A minibinder against the nucleotidase CysQ

The starting design was a 71-residue minibinder, modelled with its first two helices and nearby loops against a loop-rich surface of the 3'(2'),5'-bisphosphate nucleotidase CysQ. All structures and shifts in binding described here came from computation, not experiment.

Target sequence: MRWRPSASPTLTCRRRRRQCGARSGRPRPPPDFRKGGKPVPLEITPDLVDTVRAIALEAGRAILDVYHSDFTVRHKGDRSPVTEADERAETLIINAIRSRVGDHFPIVAEEAAEAGSIPEVGDAPFWLVDPLDGTKQFVNRQGEFTVNIALIEHRLPQLGVIHAPAIGATYWGSAQGAFAETEGAPARAIACRPLPEKRLVAVASRSHRNVETDSYLASHDVAEIMSSGSSIKFCLVASGRADVYPRLGRTMEWDTAAGHAIVRFAGGTVTDMAGIELLYAKPGFENPSFVARGAPPVPPGRR

Starting binder: EIDFEKLLDRIYKVHQENDDVSFSDILILYGDVEFTKEEREEFKKVIEEKREYFTEEELELLKEFIEKNLV

Predicted starting complex, target first:
Amino acid sequence: MRWRPSASPTLTCRRRRRQCGARSGRPRPPPDFRKGGKPVPLEITPDLVDTVRAIALEAGRAILDVYHSDFTVRHKGDRSPVTEADERAETLIINAIRSRVGDHFPIVAEEAAEAGSIPEVGDAPFWLVDPLDGTKQFVNRQGEFTVNIALIEHRLPQLGVIHAPAIGATYWGSAQGAFAETEGAPARAIACRPLPEKRLVAVASRSHRNVETDSYLASHDVAEIMSSGSSIKFCLVASGRADVYPRLGRTMEWDTAAGHAIVRFAGGTVTDMAGIELLYAKPGFENPSFVARGAPPVPPGRR
Amino acid sequence: EIDFEKLLDRIYKVHQENDDVSFSDILILYGDVEFTKEEREEFKKVIEEKREYFTEEELELLKEFIEKNLV
């Protein structure tokens, strides 16, 4: 392709919501999925994957604008910190899904959900969004924070995108495979490695490991424990750089959905402690303790 | 095609911005980049051109990184 000038003007103020007020010119799809009609067929095309990746990259740029500023930290009740980056990224992602993918499926996003705005998800596909995973790392100027976008169908993740804007790395998974792209290098396919019988490489949270997670690791033949923040831990399993990621404790579905998709389509699993695959659309969107694992072992003795 | 100067510059900048994280841990974040034997030799030249930005320990870690990611 020949050289082309960049034509992305900074004031692409669109057109906003125009015109359309209460007049009958508003396009309204006839189907009301709340009335028990059949779910809209879900098709995850390469174009959809590219669109969601682009949304994650745009959110990442908005996050970096805040990251490199003198941002203010707020606290939500006794929960984790929040910044303008979380809020800007979430608004950007929601608006971009609605305008570029379509307003067909509910969007469950962390900040809106914690503010009490949780749409009904029913039997239709729905989005799970964590606009900034690793706010603690973000506040401490550690670049392991991520953007997380997932599409759920039949209670399982069918598409997941994780973007780490400070690092310049992006991971995604769908039925077309799992992939990684790092700025400066082309995208490539990734896969979990087969689980070794001994000397597992585990990955655990950088900022905090609880007694239960430490006990889990001690009860297994673990040769190395890598430390990482945010959903990047799923990406290390999905790319074959770690074998297990245990998290004993409470997480929310938006924390795990994108990473779960990437691990799943890289040939691994994400299960509860009883070995049952993590499911989505649970009441309250809470997860039990889980373990992400690499691929099933290769049978021994074969040449 | 890998842009080795851009890749090395990104690794350097991420390490500078994350002074609480070891260079070894930073390189883990780039472990999905793979090199052919020809690309290894090109990357080695770029590293040598910028050797003044790295300690001897960091240079050894970069060499190990290349070998781990060689295809």

The binder's Arg10, Leu29 and Tyr30 gathered around target Ile167. Its Lys6 and Arg10 formed salt bridges with target Glu183, and its Asp32 with target Arg188 and Arg241. This design served as the first lead.

Round one put valine in place of the binder's Asp3, whose backbone hydrogen-bonded to target Gly184, and tyrosine in place of Leu7, which grazed target Glu183 from the first helix. The pair was predicted to weaken binding. No reliable pose emerged to show which change was responsible.

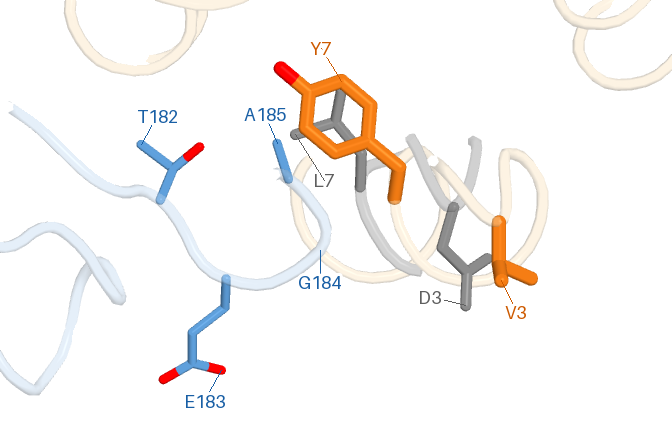
Valine for Asp3 and tyrosine for Leu7 near target Glu183 and Gly184, with old side chains gray, new ones orange and target residues blue. The close-ups each come from a single predicted structure, whose polar contacts are dashed; the text goes by what most predictions agree on, which may be fewer bonds.

Round two tried valine in place of Leu29, which rested on target Ile167 from the second helix. The modelled interaction became much weaker, and the binder's placement uncertain. The shorter, beta-branched valine may have suited this helical site poorly.

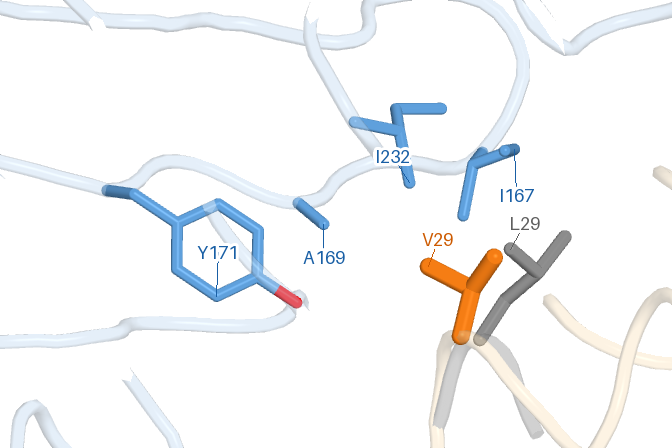
Valine for Leu29 near target Ile167, Tyr171 and Ile232.

Round three put methionine in place of that same Leu29, and arginine in place of Glu34, a binder loop residue salt-bridged to target Arg188. This was a better predicted binder and became the current lead. Met29 stayed on Ile167, while Arg34 lay against Arg188 despite their like charges. A good fit by flexible methionine is plausible, but neither change was tested alone.

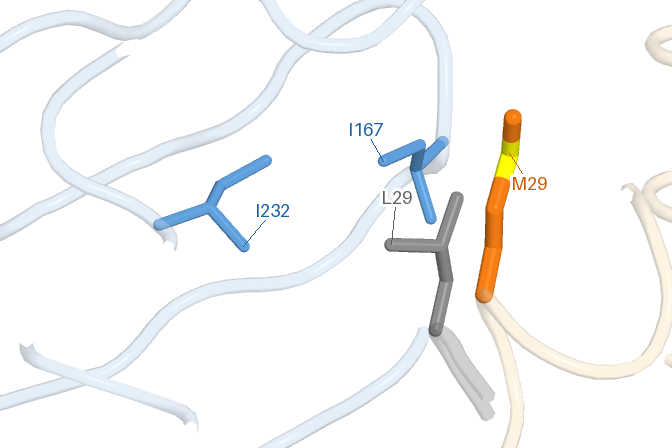
Methionine for Leu29 beside target Ile167 and Ile232.

Round four introduced leucine in place of Asp3, which lay against target Gly184 and bonded to its backbone. The variant was expected to be a far weaker binder and could not be placed reliably. Since valine here had also accompanied a loss, aspartate may favor the loop shape that this bond needs.

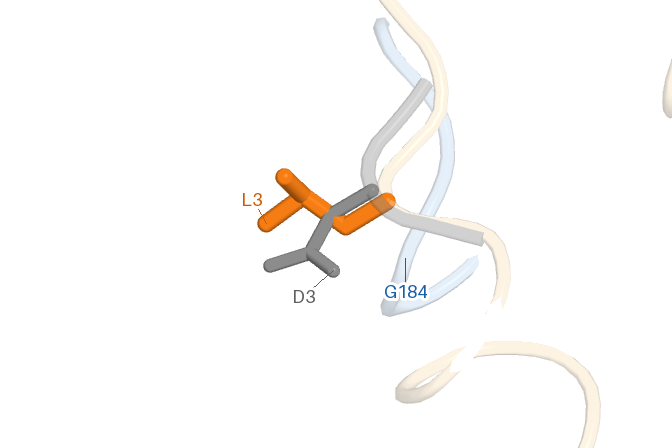
Leucine for Asp3 beside target Gly184.

Round five altered the first helix, with leucine in place of Lys6, which touched target Glu183 and Gly184, and glutamine in place of Glu17, which hydrogen-bonded to target His68. Predicted binding held level, and neither change was kept. Those contacts survived without the lysine's salt bridge, suggesting that neither charge was essential.

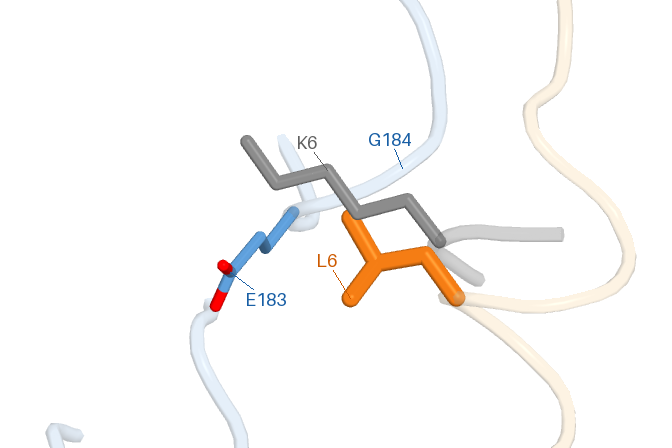
Leucine for Lys6 beside target Glu183 and Gly184.

In round six, valine stood in place of Ile2, a loop residue resting on target Ala185. The modelled interaction was about as strong, so the lead stayed. Valine still reached Ala185, apparently making the extra methyl group dispensable.

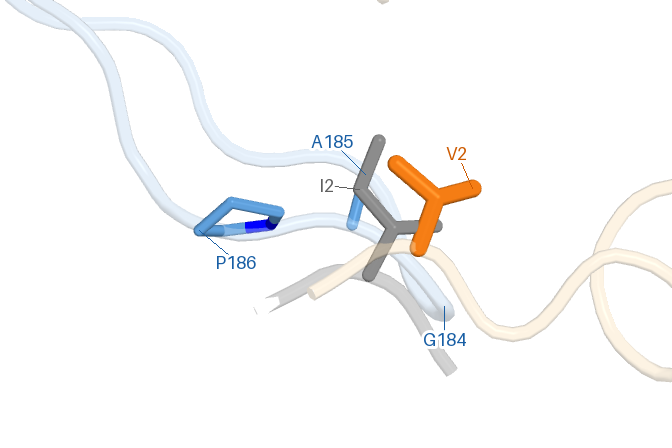
Valine for Ile2 near target Gly184, Ala185 and Pro186.

Round seven put lysine in place of Val14, which brushed target Ala166 and Ile167 from the first helix, and again glutamine in place of Glu17, the partner of target His68. The design underperformed badly in silico, with no dependable pose. Because Gln17 had been tolerated earlier, the likelier cause was a long, charged side chain beside a nonpolar patch.

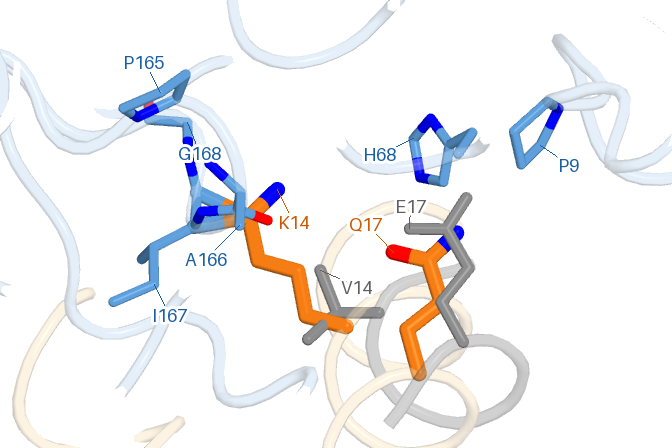
Lysine for Val14 and glutamine for Glu17 near target His68, Ala166 and Ile167.

Round eight tried leucine in place of Val21, a loop residue with no consistent target contact in the current lead. The change was predicted to strengthen binding and was carried forward. Leu21 lay against target Gln142 and Arg206, its extra length probably closing a gap.

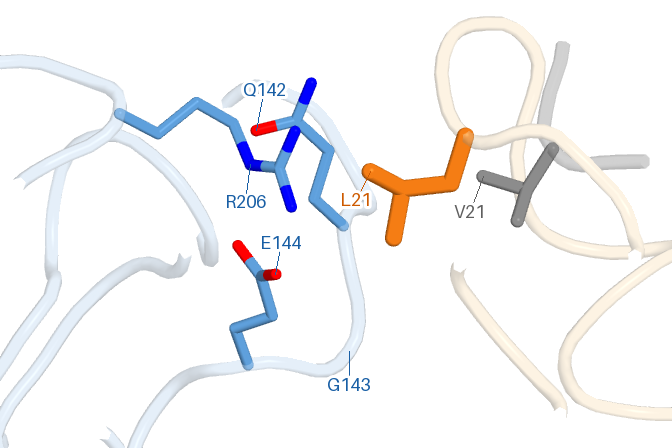
Leucine for Val21 near target Gln142, Glu144 and Arg206.

Round nine placed isoleucine in place of Met29, then touching target Glu144 and Ile167. The result was a much poorer predicted binder. Ile29 met target Ile167 and Ile232 and made a backbone hydrogen bond to target Tyr171. Other contacts appeared too, but binder Leu21 and Glu17 lost their partners. Together with the valine result, this suggested that beta branching suits position 29 poorly.

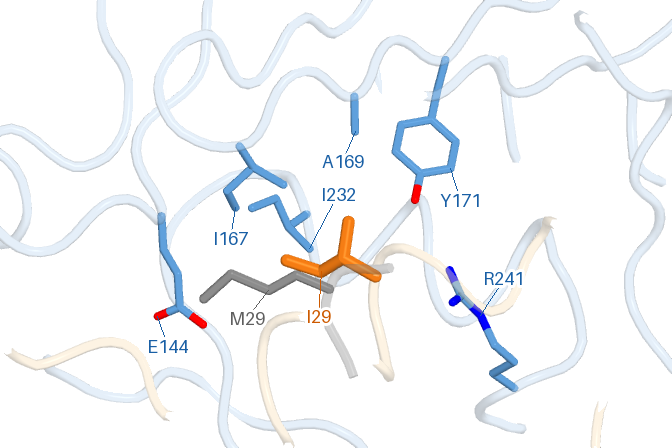
Isoleucine for Met29 among target Glu144, Ile167, Tyr171 and Ile232.

Round ten combined asparagine in place of Lys13, a first-helix residue without a regular target partner, with glutamate in place of Ile28, whose backbone bonded to target Arg241 from the second helix. The modelled interaction weakened sharply. Glu28 added a salt bridge to Arg241 and Asn13 remained unengaged, but binder Asp3, Glu17 and Leu21 each lost a contact. The binder may have shifted, through either change.

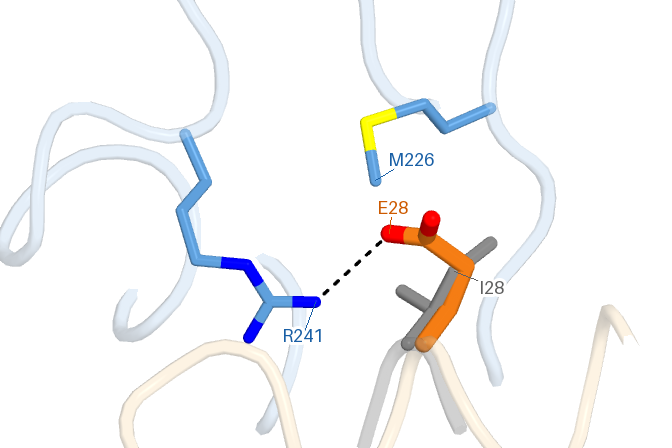
Glutamate for Ile28 beside target Met226 and Arg241.

Round eleven put serine in place of Asn18, a loop residue that touched target Gln142 and hydrogen-bonded to the backbone of Arg141. It outperformed the current lead in silico and replaced it. Ser18 only skimmed target Arg141 and Gly143, while binder Asp25 gained a salt bridge to target Arg206. The smaller residue perhaps let the neighboring segment settle more favorably.

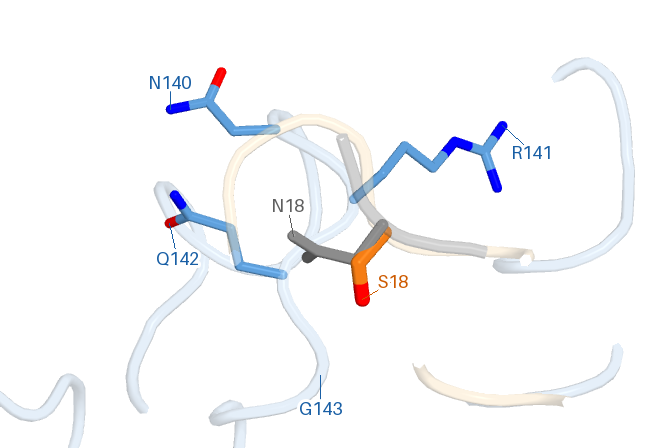
Serine for Asn18 near target Arg141, Gln142 and Gly143.

Round twelve repeated valine in place of Ile2, on target Ala185, and added glutamate in place of Val71, the binder's last residue, which had no lasting target contact. Predicted binding scarcely moved, and both were left behind. This fitted the contacts, as Val2 kept Ala185 and Glu71 found no steady partner.

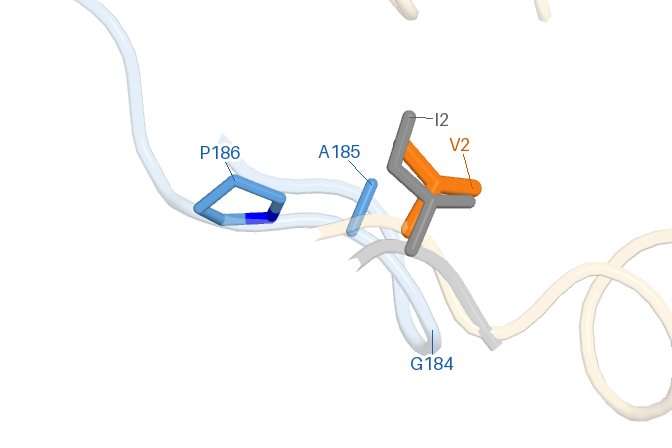
Valine for Ile2 alongside target Ala185 and Pro186.

Round thirteen tested threonine in place of Val14, still in light contact with target Ala166 and Ile167. The variant was expected to be a weaker binder. Thr14 touched Ile167 and hydrogen-bonded to the backbone of Ala166, but that bond may not have repaid the cost of taking its hydroxyl out of water. Like the lysine result, this pointed to a nonpolar preference.

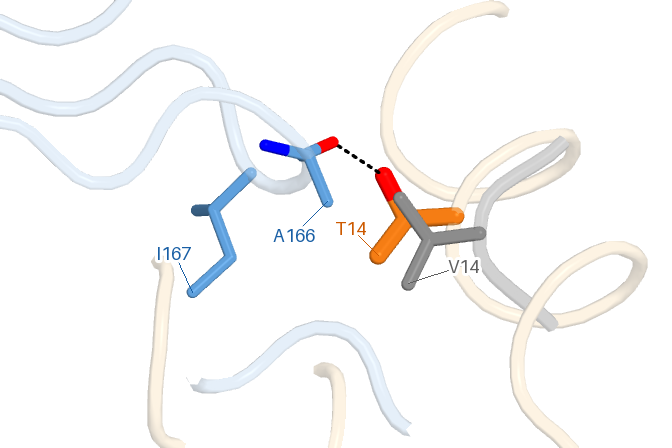
Threonine for Val14 beside target Ala166 and Ile167.

Round fourteen put aspartate in place of Ile28, backbone-bonded to target Arg241, and phenylalanine in place of Asp32, a loop residue with hydrogen bonds to target Tyr171 and Ser239 and salt bridges to Arg188 and Arg241. The design roughly matched the current lead in silico and was not adopted. Phe32 lay across target Tyr171, Ala180 and their neighbors, while Asp28 touched target Met226 and paired with Arg241. Aromatic contact and a relocated salt bridge may have offset the lost polar network.

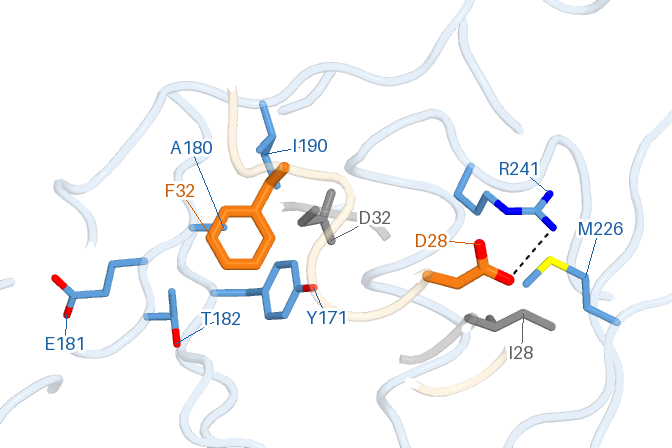
Phenylalanine for Asp32 and aspartate for Ile28 near target Tyr171, Ala180, Met226 and Arg241.

Round fifteen introduced methionine in place of Leu21, by then against target Gln142, Glu144 and Arg206, and leucine in place of Tyr30, a second-helix residue that touched target Ile167 and Thr182 and hydrogen-bonded to the Ile167 backbone. Together they were predicted to weaken binding greatly. Met21 kept only Glu144, Leu30 merely rested on Ile167, and binder Glu17 and Asp32 lost their bonds to target His68 and Arg188, respectively. Either change could have been responsible.

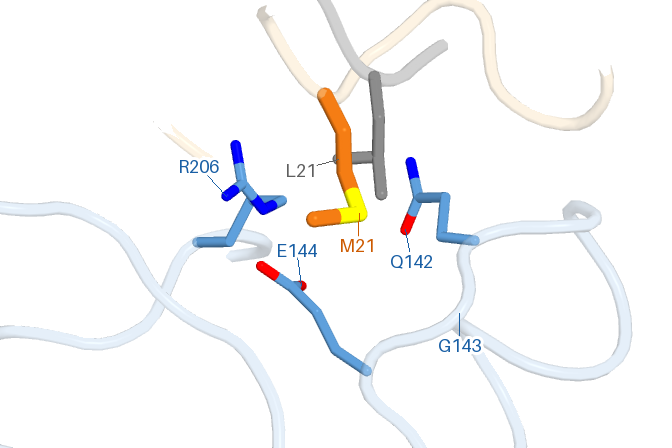
Methionine for Leu21 near target Gln142, Glu144 and Arg206.

Round sixteen tried tryptophan in place of Tyr30, the partner of target Ile167 and Thr182. This made a far poorer predicted binder. Trp30 still touched Ile167 but lost the hydrogen bond and the Thr182 contact, and binder Leu21 and Asp32 each gave up a contact. The larger ring probably could not reproduce tyrosine's fit and hydroxyl position.

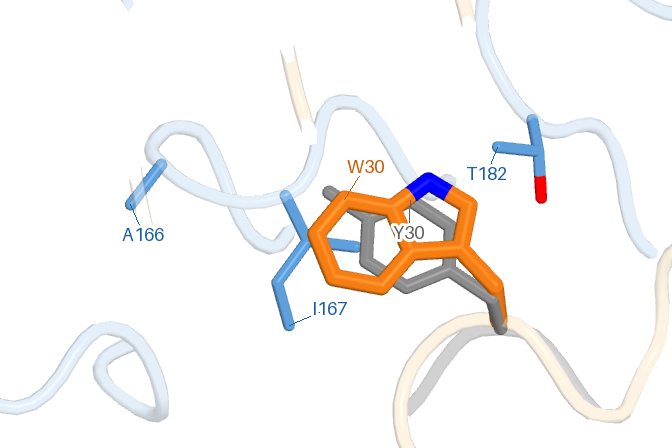
Tryptophan for Tyr30 near target Ala166, Ile167 and Thr182.

The best design overall was the lead from round eleven, carrying Ser18, Leu21, Met29 and Arg34. It was a far better predicted binder than the starting design, with a confidently modelled interface.

Final binder: EIDFEKLLDRIYKVHQESDDLSFSDILIMYGDVRFTKEEREEFKKVIEEKREYFTEEELELLKEFIEKNLV

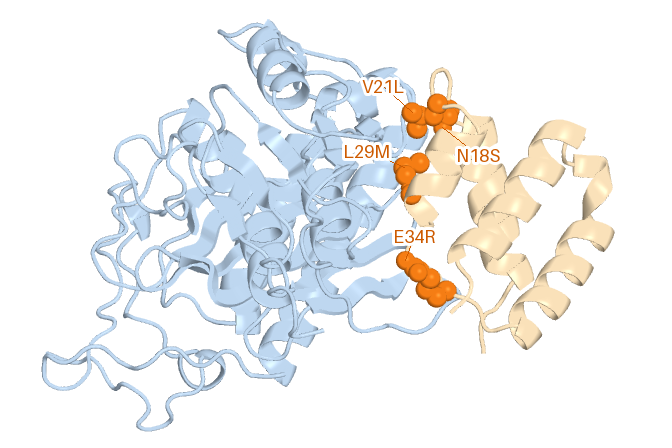
The final complex, with the target pale blue, the binder pale orange and side chains that differ from the start as orange spheres.

The predictions favored a binder that surrounds target Ile167 with a flexible, unbranched hydrophobic residue at position 29, tyrosine at 30 and a small nonpolar residue at 14. Arg10 also sat there but was never varied. Near the target loop from Arg141 to Glu144, they favored leucine at binder position 21 and serine at 18, and beside target Gly184, aspartate at 3. Binder Asp32 supplied a polar network, although phenylalanine there with aspartate at 28 did comparably. Positions 2, 6, 17 and 71 appeared more tolerant.

The models argued against beta branching at 29, polar or charged residues at 14, hydrophobic replacements at 3 and exchanging the tyrosine at 30. An added hydrogen bond or salt bridge did not ensure stronger predicted binding, especially when established contacts were lost elsewhere.